User: An aromatic tyrosine sits on a strand in the site this nanobody covers on its target, 50S ribosomal protein L7ae from Nitrososphaerota. How do mutations in the binder change the fit around it?

Target: MLKIEKALKEAVAGSKFKCGHKQALQSIKGSKLIVISRSADTTTRRELEQQALSAGVPIYQFDGNSTQLGKLCGKPFRVAVVALKTE

Starting binder: DVQLQESGGGSVQAGGSLTLSCTASGLSISNQPFGWYRQAPGKERELIATITNNGRAVYKDSVQGRFIITRDNTGDNTKSTVTLQMNRLKPEDTAVYYCNTWNYFRIRKTWGQGTRVTVSS

Here is the predicted structure of the unmutated complex.
């Protein structure tokens, strides 16, 4: 099992995550990691990258598409971005 | 556990170049993102460059175009070398430089000793 998939499952089980571009941006300061799917659009990616860097939060490039990331988050819809929370 | 070692610091005149290296080892280290941070005297540590698990780099505006972060993964996903090529150095770049990575399962940060960079006019 990939470490990122395990981390996503643990965050979901503990409700320590936010899904979606806007929710991820709003919660960056409380995040330990921003996970971005390969299907995130260029504008969304650039905005998240700059804000995460400013907040000292690293980005993980998820190797799958937004459908796969949504499934890992327990969502019935595509998820391009997930913020994993520290608490 | 992750082990990190920074190296490559030194003194250089403004306009010069230095290459910093971070050797990292740990279980599945090749799948972790990395960042270079710096701490100037009297300032808080700041993140200046990141590189994702698959090599995508992002830079703070103050170093964009002058610094290049790269990574080379070796071994059975247990070792990475992360490099920061610093060009056209300015006195404002004087700081202790640290590399770090994110532990997916723990919130505890791990910092090395850092490597000192001094840029004189």
């Amino acid at each position: 099992m990939l470490k990122i998939e395990k981390a996503l499952k643990e965050a979901v089980a503990g409700s320590k995550f936010k899904c979606g571009h806007k929710q991820a941006l709003q919660s960056i300061k409380g995040s330990k990691l921003i996970v971005i799917s390969r299907s995130a659009d260029t504008t969304t990616r650039r905005e998240l990258e700059q804000q995460a860097l400013s907040a000292g939060v690293p980005i993980y490039q998820f190797d799958g598409n937004s459908t796969q990331l949504g499934k890992l988050c327990g969502k019935p819809f595509r998820v391009a971005v997930v913020a994993l929370k520290t608490e | 556990d992750v082990q990190l070692q920074e190296s490559g610091g030194g003194s250089v005149q403004a306009g010069g170049s230095l290459t910093l290296s971070c050797t990292a080892s740990g279980l599945s280290i090749s799948n972790q993102p990395f960042g270079w941070y710096r701490q100037a005297p009297g300032k808080e540590r700041e993140l200046i460059a990141t590189i994702t698990n698959n090599g995508r780099a992002v830079y703070k505006d103050s170093v964009q175009g002058r610094f290049i972060i790269t990574r080379d993964n070796t071994g059975d996903n247990t070792k990475s070398t992360v490099t920061l090529q610093m060009n056209r150095l300015k006195p404002e770049d004087t700081a202790v430089y640290y590399c770090n990575t994110w532990n997916y399962f723990r919130i505890r940060k791990t910092w090395g000793q850092g490597t000192r960079v001094t840029v004189s006019s």

Reply: That tyrosine is the target's Y60, in a site that also takes in P58 and the helices carrying K3, E49 and L53. Every structure and binding change here is a computational prediction, not an observation. Numbering runs sequentially along each chain, without an antibody scheme.

User: In the opening round, is L27I with S28D likely to be harmful to binding?

Reply: No, it is predicted to help, and the pair becomes the current lead. Both CDR1 residues actually lose touch with target K3, and D28 only grazes target M1. An acid near a lysine could be favorable, but the contacts don't explain the gain.

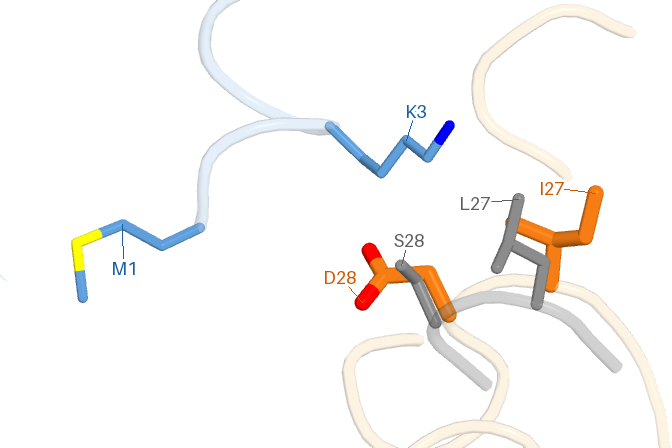
S28D and L27I near target M1 and K3, with old side chains in gray, new ones in orange and target residues in blue. Dashes in these pictures mark polar contacts in a single prediction; the discussion ignores those that don't recur across predictions.

User: Does T52Y with F105W sacrifice predicted binding strength?

Reply: Yes, heavily, so the lead stays. In the lead, T52 in CDR2 rests against target Q61, and F105 in CDR3 against target K6 and A7. The variant has no reliable pose. Both replacements are larger, so crowding is plausible.

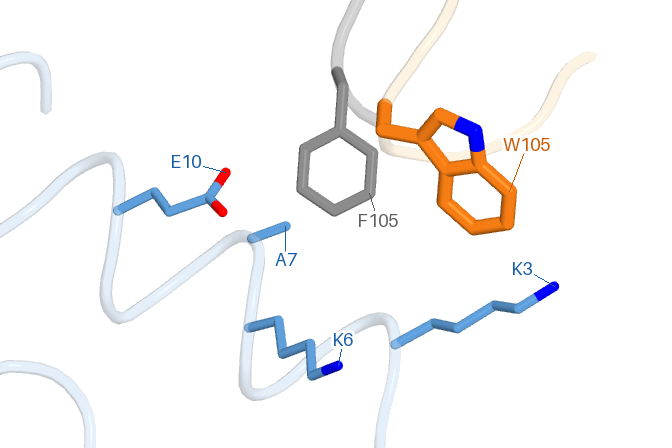
F105W with target K3, K6, A7 and E10.

User: Tell me whether the R56H, W102F variant gains or loses predicted affinity.

Reply: It loses affinity in the model and is dropped. R56 in CDR2 forms a salt bridge with target E49, despite the like charge of target R45 nearby, while histidine only brushes target Q61. In CDR3, the smaller F102 keeps target P58 but lets go of L33. Either loss could matter.

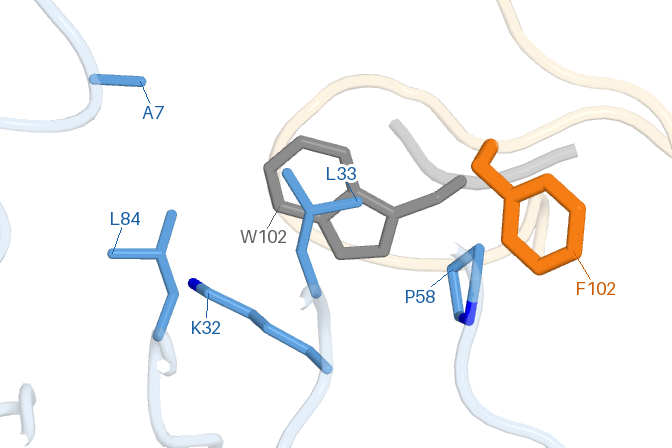
W102F with target A7, K32, L33, P58 and L84.

User: How would you describe the impact of T50V, T52M and R56W on binding?

Reply: Negative, the model suggests, so the lead stands. These CDR2 mutations put hydrophobic groups where the lead skims target L53, touches Q61 and pairs with E49. No dependable pose emerges, so any explanation, such as losing the salt bridge, is tentative.

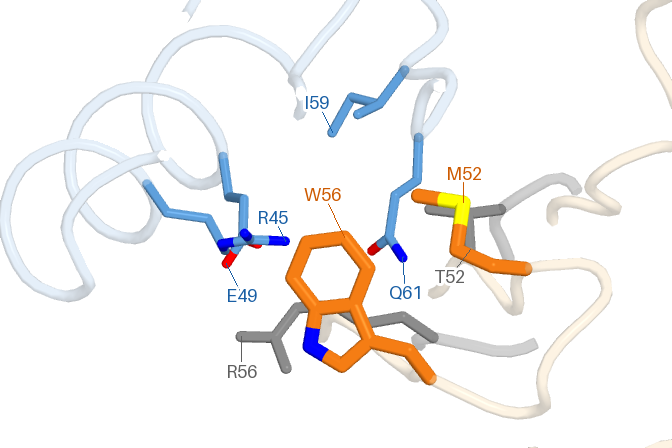
R56W and T52M with target R45, E49, I59 and Q61.

User: Rate N53Q with R56L as a modification to binding.

Reply: Very harmful, by prediction, and it is discarded. The lead's N53 in CDR2 lies against target Y60 and hydrogen bonds to the backbone of Q61. Glutamine may be too long for that bond, and leucine cannot pair with target E49, but the pose is too uncertain to check.

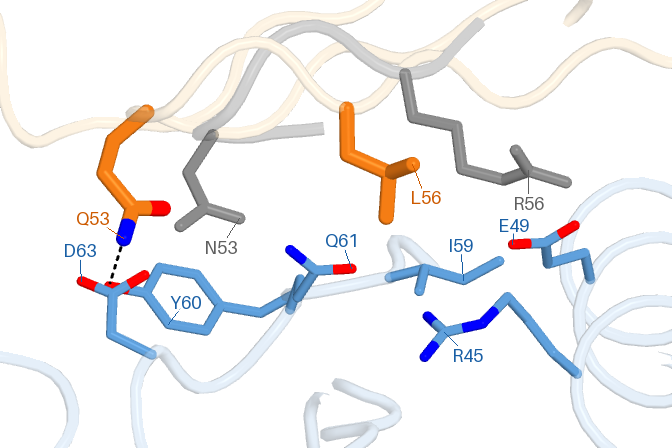
R56L and N53Q with target R45, E49, I59, Y60, Q61 and D63.

User: Is combining T50I, T52H and R56K likely to be harmful?

Reply: Yes, the predicted loss is large, and the lead is unchanged. The model cannot place this variant with confidence. Lysine preserves the charge facing target E49, so suspicion falls partly on the bulkier CDR2 residues near target L53 and Q61.

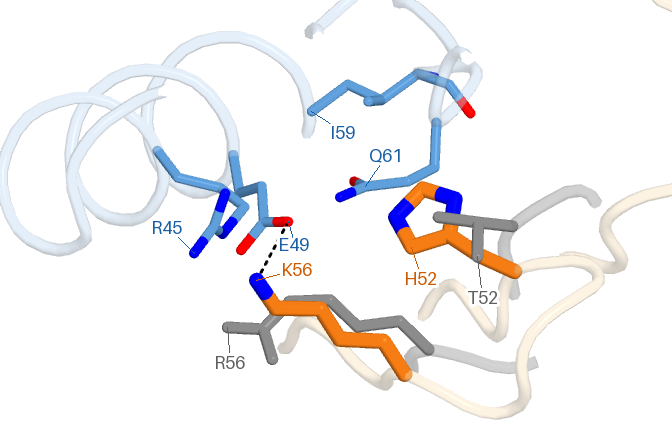
R56K and T52H with target R45, E49, I59 and Q61.

User: Do N31H, T50A and Y59N sacrifice predicted strength?

Reply: No, computed strength is about the same, and they are not adopted. H31 in CDR1 loses a faint touch on target M1 and Y60, while A50 still skims target L53. N59 in CDR2 and the binder's D61 gain backbone hydrogen bonds to target Q50. That may offset binder P33 leaving target P58 and binder W102 leaving L33.

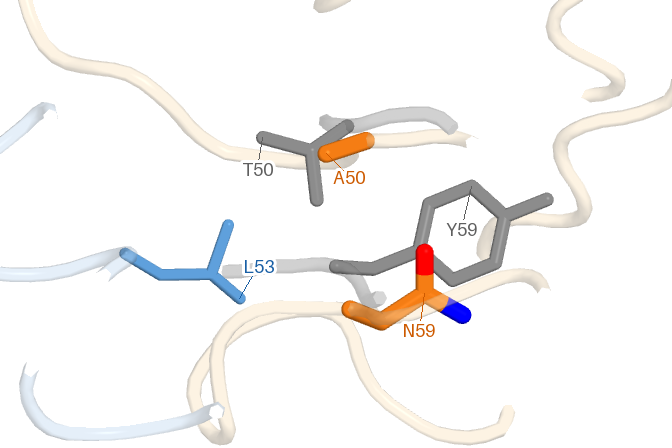
Y59N and T50A with target L53.

User: Tell me whether T50Y with R56K gains or loses predicted affinity.

Reply: Neither; modelled affinity is about level, so the lead remains. The pose shifts, with Y50 reaching across target L53 and P58 and K56 keeping the salt bridge to target E49. Binder D28 pairs with target K3, but binder T52 leaves Q61. Lysine at 56 is therefore tolerable in this company.

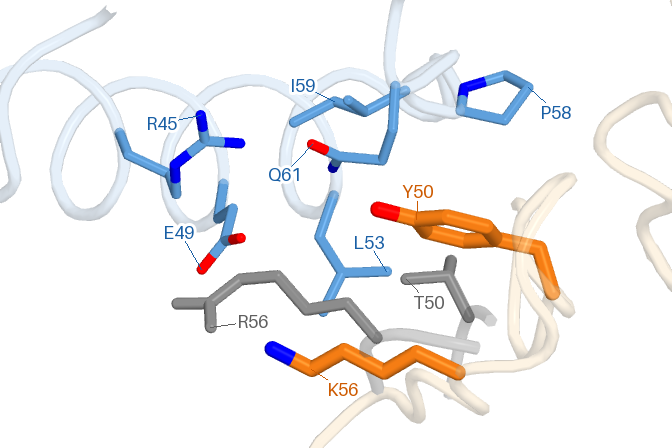
R56K and T50Y with target R45, E49, L53, P58, I59 and Q61.

User: How would you describe the impact of D28G, N53R and R106H?

Reply: Strongly negative in the prediction, with no trustworthy pose, so they are left behind. The lead's D28 and its CDR3 residue R106 only graze target M1 and K32, respectively. N53 is more closely engaged, so a long arginine disrupting its fit at target Y60 and Q61 is a reasonable guess.

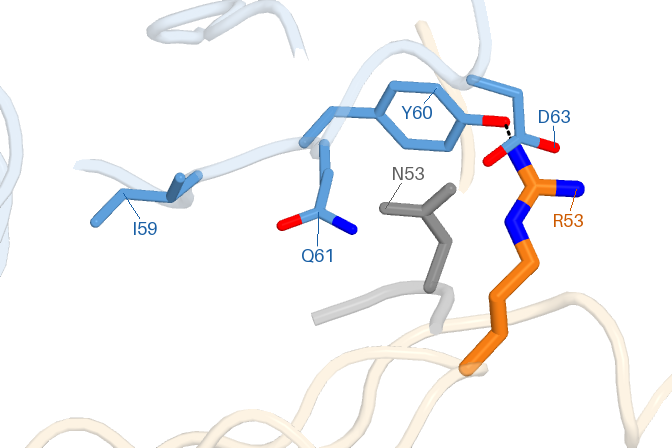
N53R with target I59, Y60, Q61 and D63.

User: Rate P33F with W102D.

Reply: Neutral for binding, most likely, and the lead holds. F33 in CDR1 and D102 both still meet target P58, though they give up target I59 and L33, respectively. New binder contacts may compensate, including a salt bridge from D28 to target K3 and V58 against target L53.

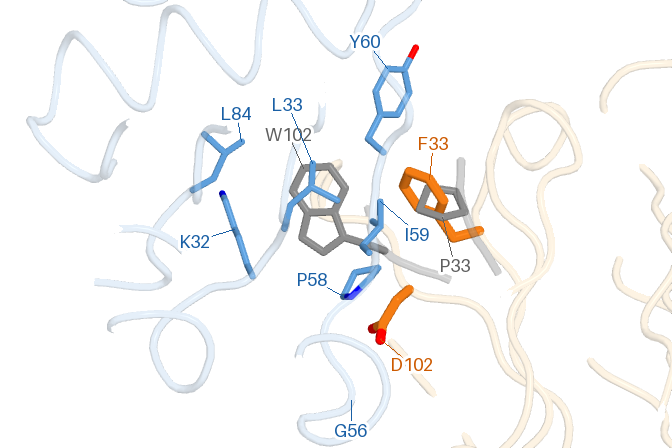
W102D and P33F with target K32, L33, G56, P58, I59, Y60 and L84.

User: Is the set R56N, Y59K and Y104F likely to be harmful?

Reply: Yes, it is predicted to bind less well and is set aside. N56 trades the salt bridge with target E49 for a hydrogen bond, and K59 only skims target L53. In CDR3, F104 adds target I4 and Y60 to the tyrosine's contacts with K3 and A7, but broader contact doesn't rescue the set.

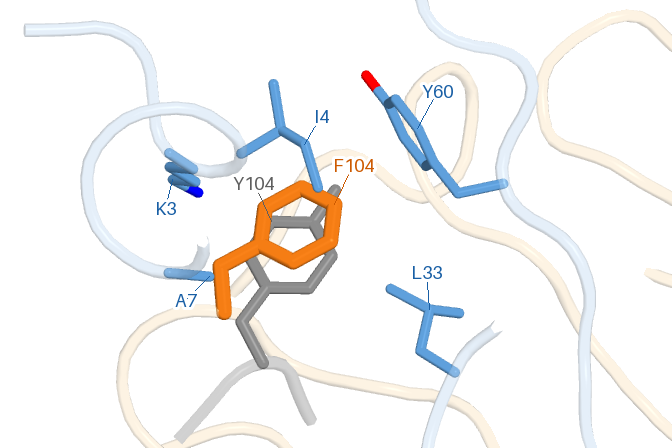
Y104F with target K3, I4, A7, L33 and Y60.

User: Do P33I, R56Y and W102F sacrifice predicted strength?

Reply: No, computed strength improves greatly, and this becomes the current lead. Y56 hydrogen bonds to target E49 and leans on Q61, while I33 and F102 both meet target P58. The pose shifts, bringing binder T52 onto target Y60 and binder V58 onto L53 and I59, as binder N53 loses its bond to Q61.

Tyrosine may suit position 56 by combining reach and a hydrogen bond without a positive charge beside target R45. No mutation can take sole credit, and W102F also appears in the weaker R56H variant.

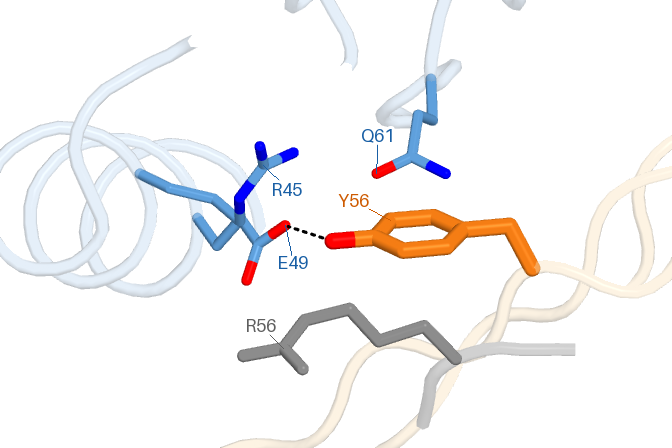
R56Y with target R45, E49 and Q61.

User: Tell me whether N53D with Y104I gains or loses predicted affinity.

Reply: Neither; it is computed to be about equal and is not kept. Both positions make only light contact in this lead. D53 gains a hydrogen bond to target Y60 and I104 settles against target K3, but binder F105 moves from target K32 and L33 to K3 and K6, perhaps an even trade.

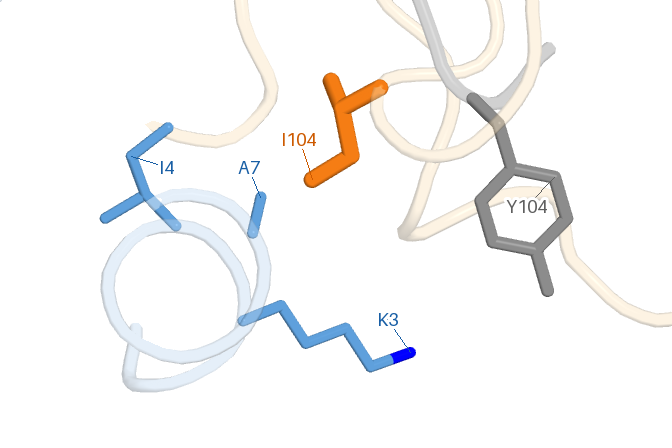
Y104I with target K3, I4 and A7.

User: How would you describe the impact of T52D, F105M and K109H?

Reply: Positive, the model predicts, making this the current lead. D52 stays against target Y60 and adds a hydrogen bond to the backbone of Q61, which suits a short acceptor. Flexible M105 lies along target K3, K6 and A7, whereas the phenylalanine meets A7, K32 and L33. H109 in CDR3 reaches target P58, where lysine has no stable contact.

The binder's N54 also bonds to target Y60, and its framework Y37 to the backbone of G56. The gain belongs to the whole set.

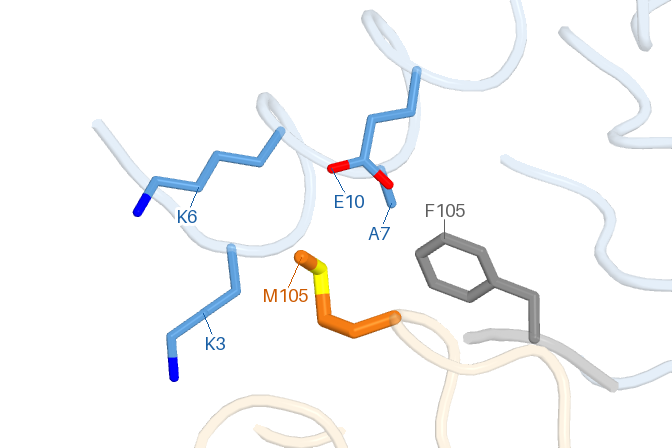
F105M with target K3, K6, A7 and E10, the old binder laid onto the new pose.

User: Rate N31Q, D52M and Y104Q together.

Reply: Very harmful to predicted binding, so the lead stays. Q31 gains contact with target K3, but M52, though touching target Y60 and Q61, loses the backbone bond. In this lead, Y104 nestles among target K3, I4, L33 and Y60, and glutamine only skims that largely hydrophobic patch. Both losses plausibly contribute.

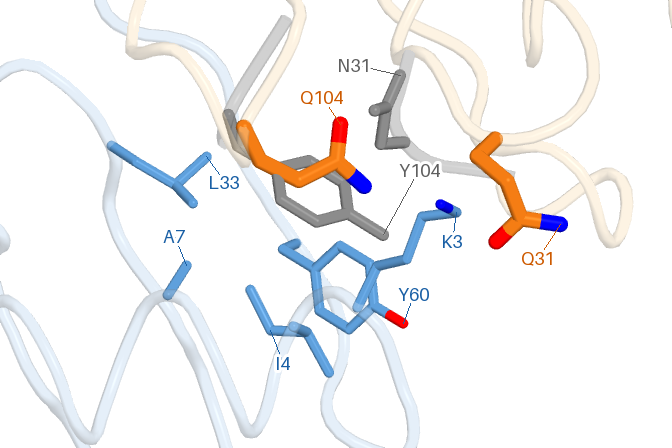
Y104Q and N31Q with target K3, I4, A7, L33 and Y60.

User: Is the combination Y56P, Y59L and Y104D likely to be harmful?

Reply: Yes, the predicted drop is large, and it is not carried forward. P56 makes a backbone bond to target Q61 but forfeits the tyrosine's hydrogen bonds to R45 and E49. L59 retains the backbone bond to target Q50. D104 touches target K3 and bonds to the backbone of I4, but abandons L33 and Y60, probably a poor exchange.

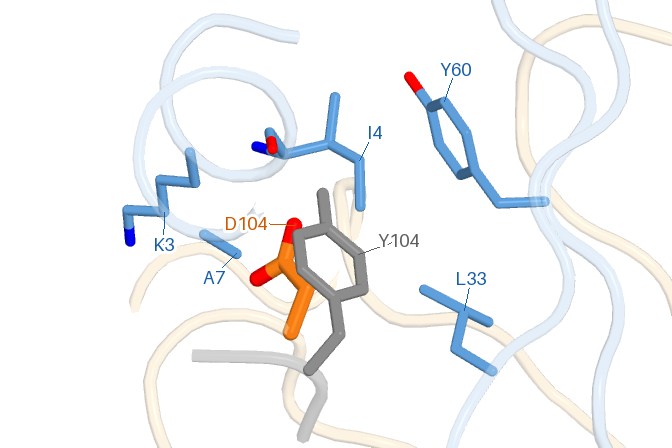
Y104D with target K3, I4, A7, L33 and Y60.

User: Which design comes out best overall?

Reply: The one carrying L27I, S28D, P33I, T52D, R56Y, W102F, F105M and K109H. It is predicted to bind far better than the start, with a confidently modelled interface.

Final binder: DVQLQESGGGSVQAGGSLTLSCTASGIDISNQIFGWYRQAPGKERELIATIDNNGYAVYKDSVQGRFIITRDNTGDNTKSTVTLQMNRLKPEDTAVYYCNTFNYMRIRHTWGQGTRVTVSS

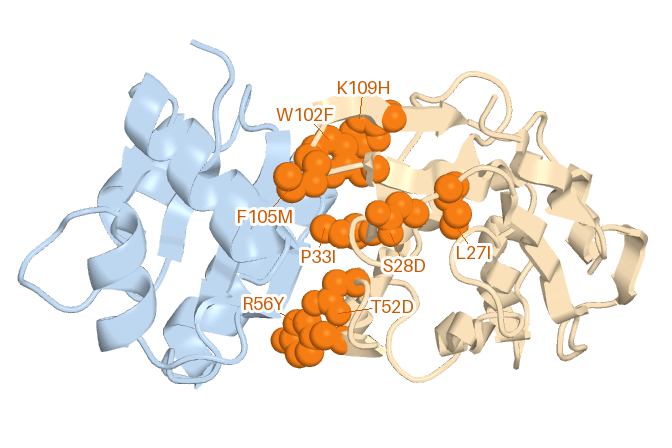
The whole final complex, with the target pale blue, the binder pale orange and side chains that differ from the start as orange spheres.

User: What does this target want from a binder?

Reply: The predictions favor nonpolar or ring-shaped side chains around target P58, supplied by binder I33, F102 and H109, with binder L47 and V58 covering target L53. At target Y60 and Q61, they favor short polar residues such as binder D52 and N54. Facing target R45 and E49, they favor tyrosine at binder position 56. Along the target's K3 helix, the best design uses D28 for a salt bridge, Y104 to fill the patch by I4 and L33, and a flexible methionine at 105.

Since the mutations come in groups, the cautions are inferences. The predictions argue against bulky residues at binder position 52, long ones at 53, glutamine or aspartate at 104, and residues at 56 that cannot bond to target E49.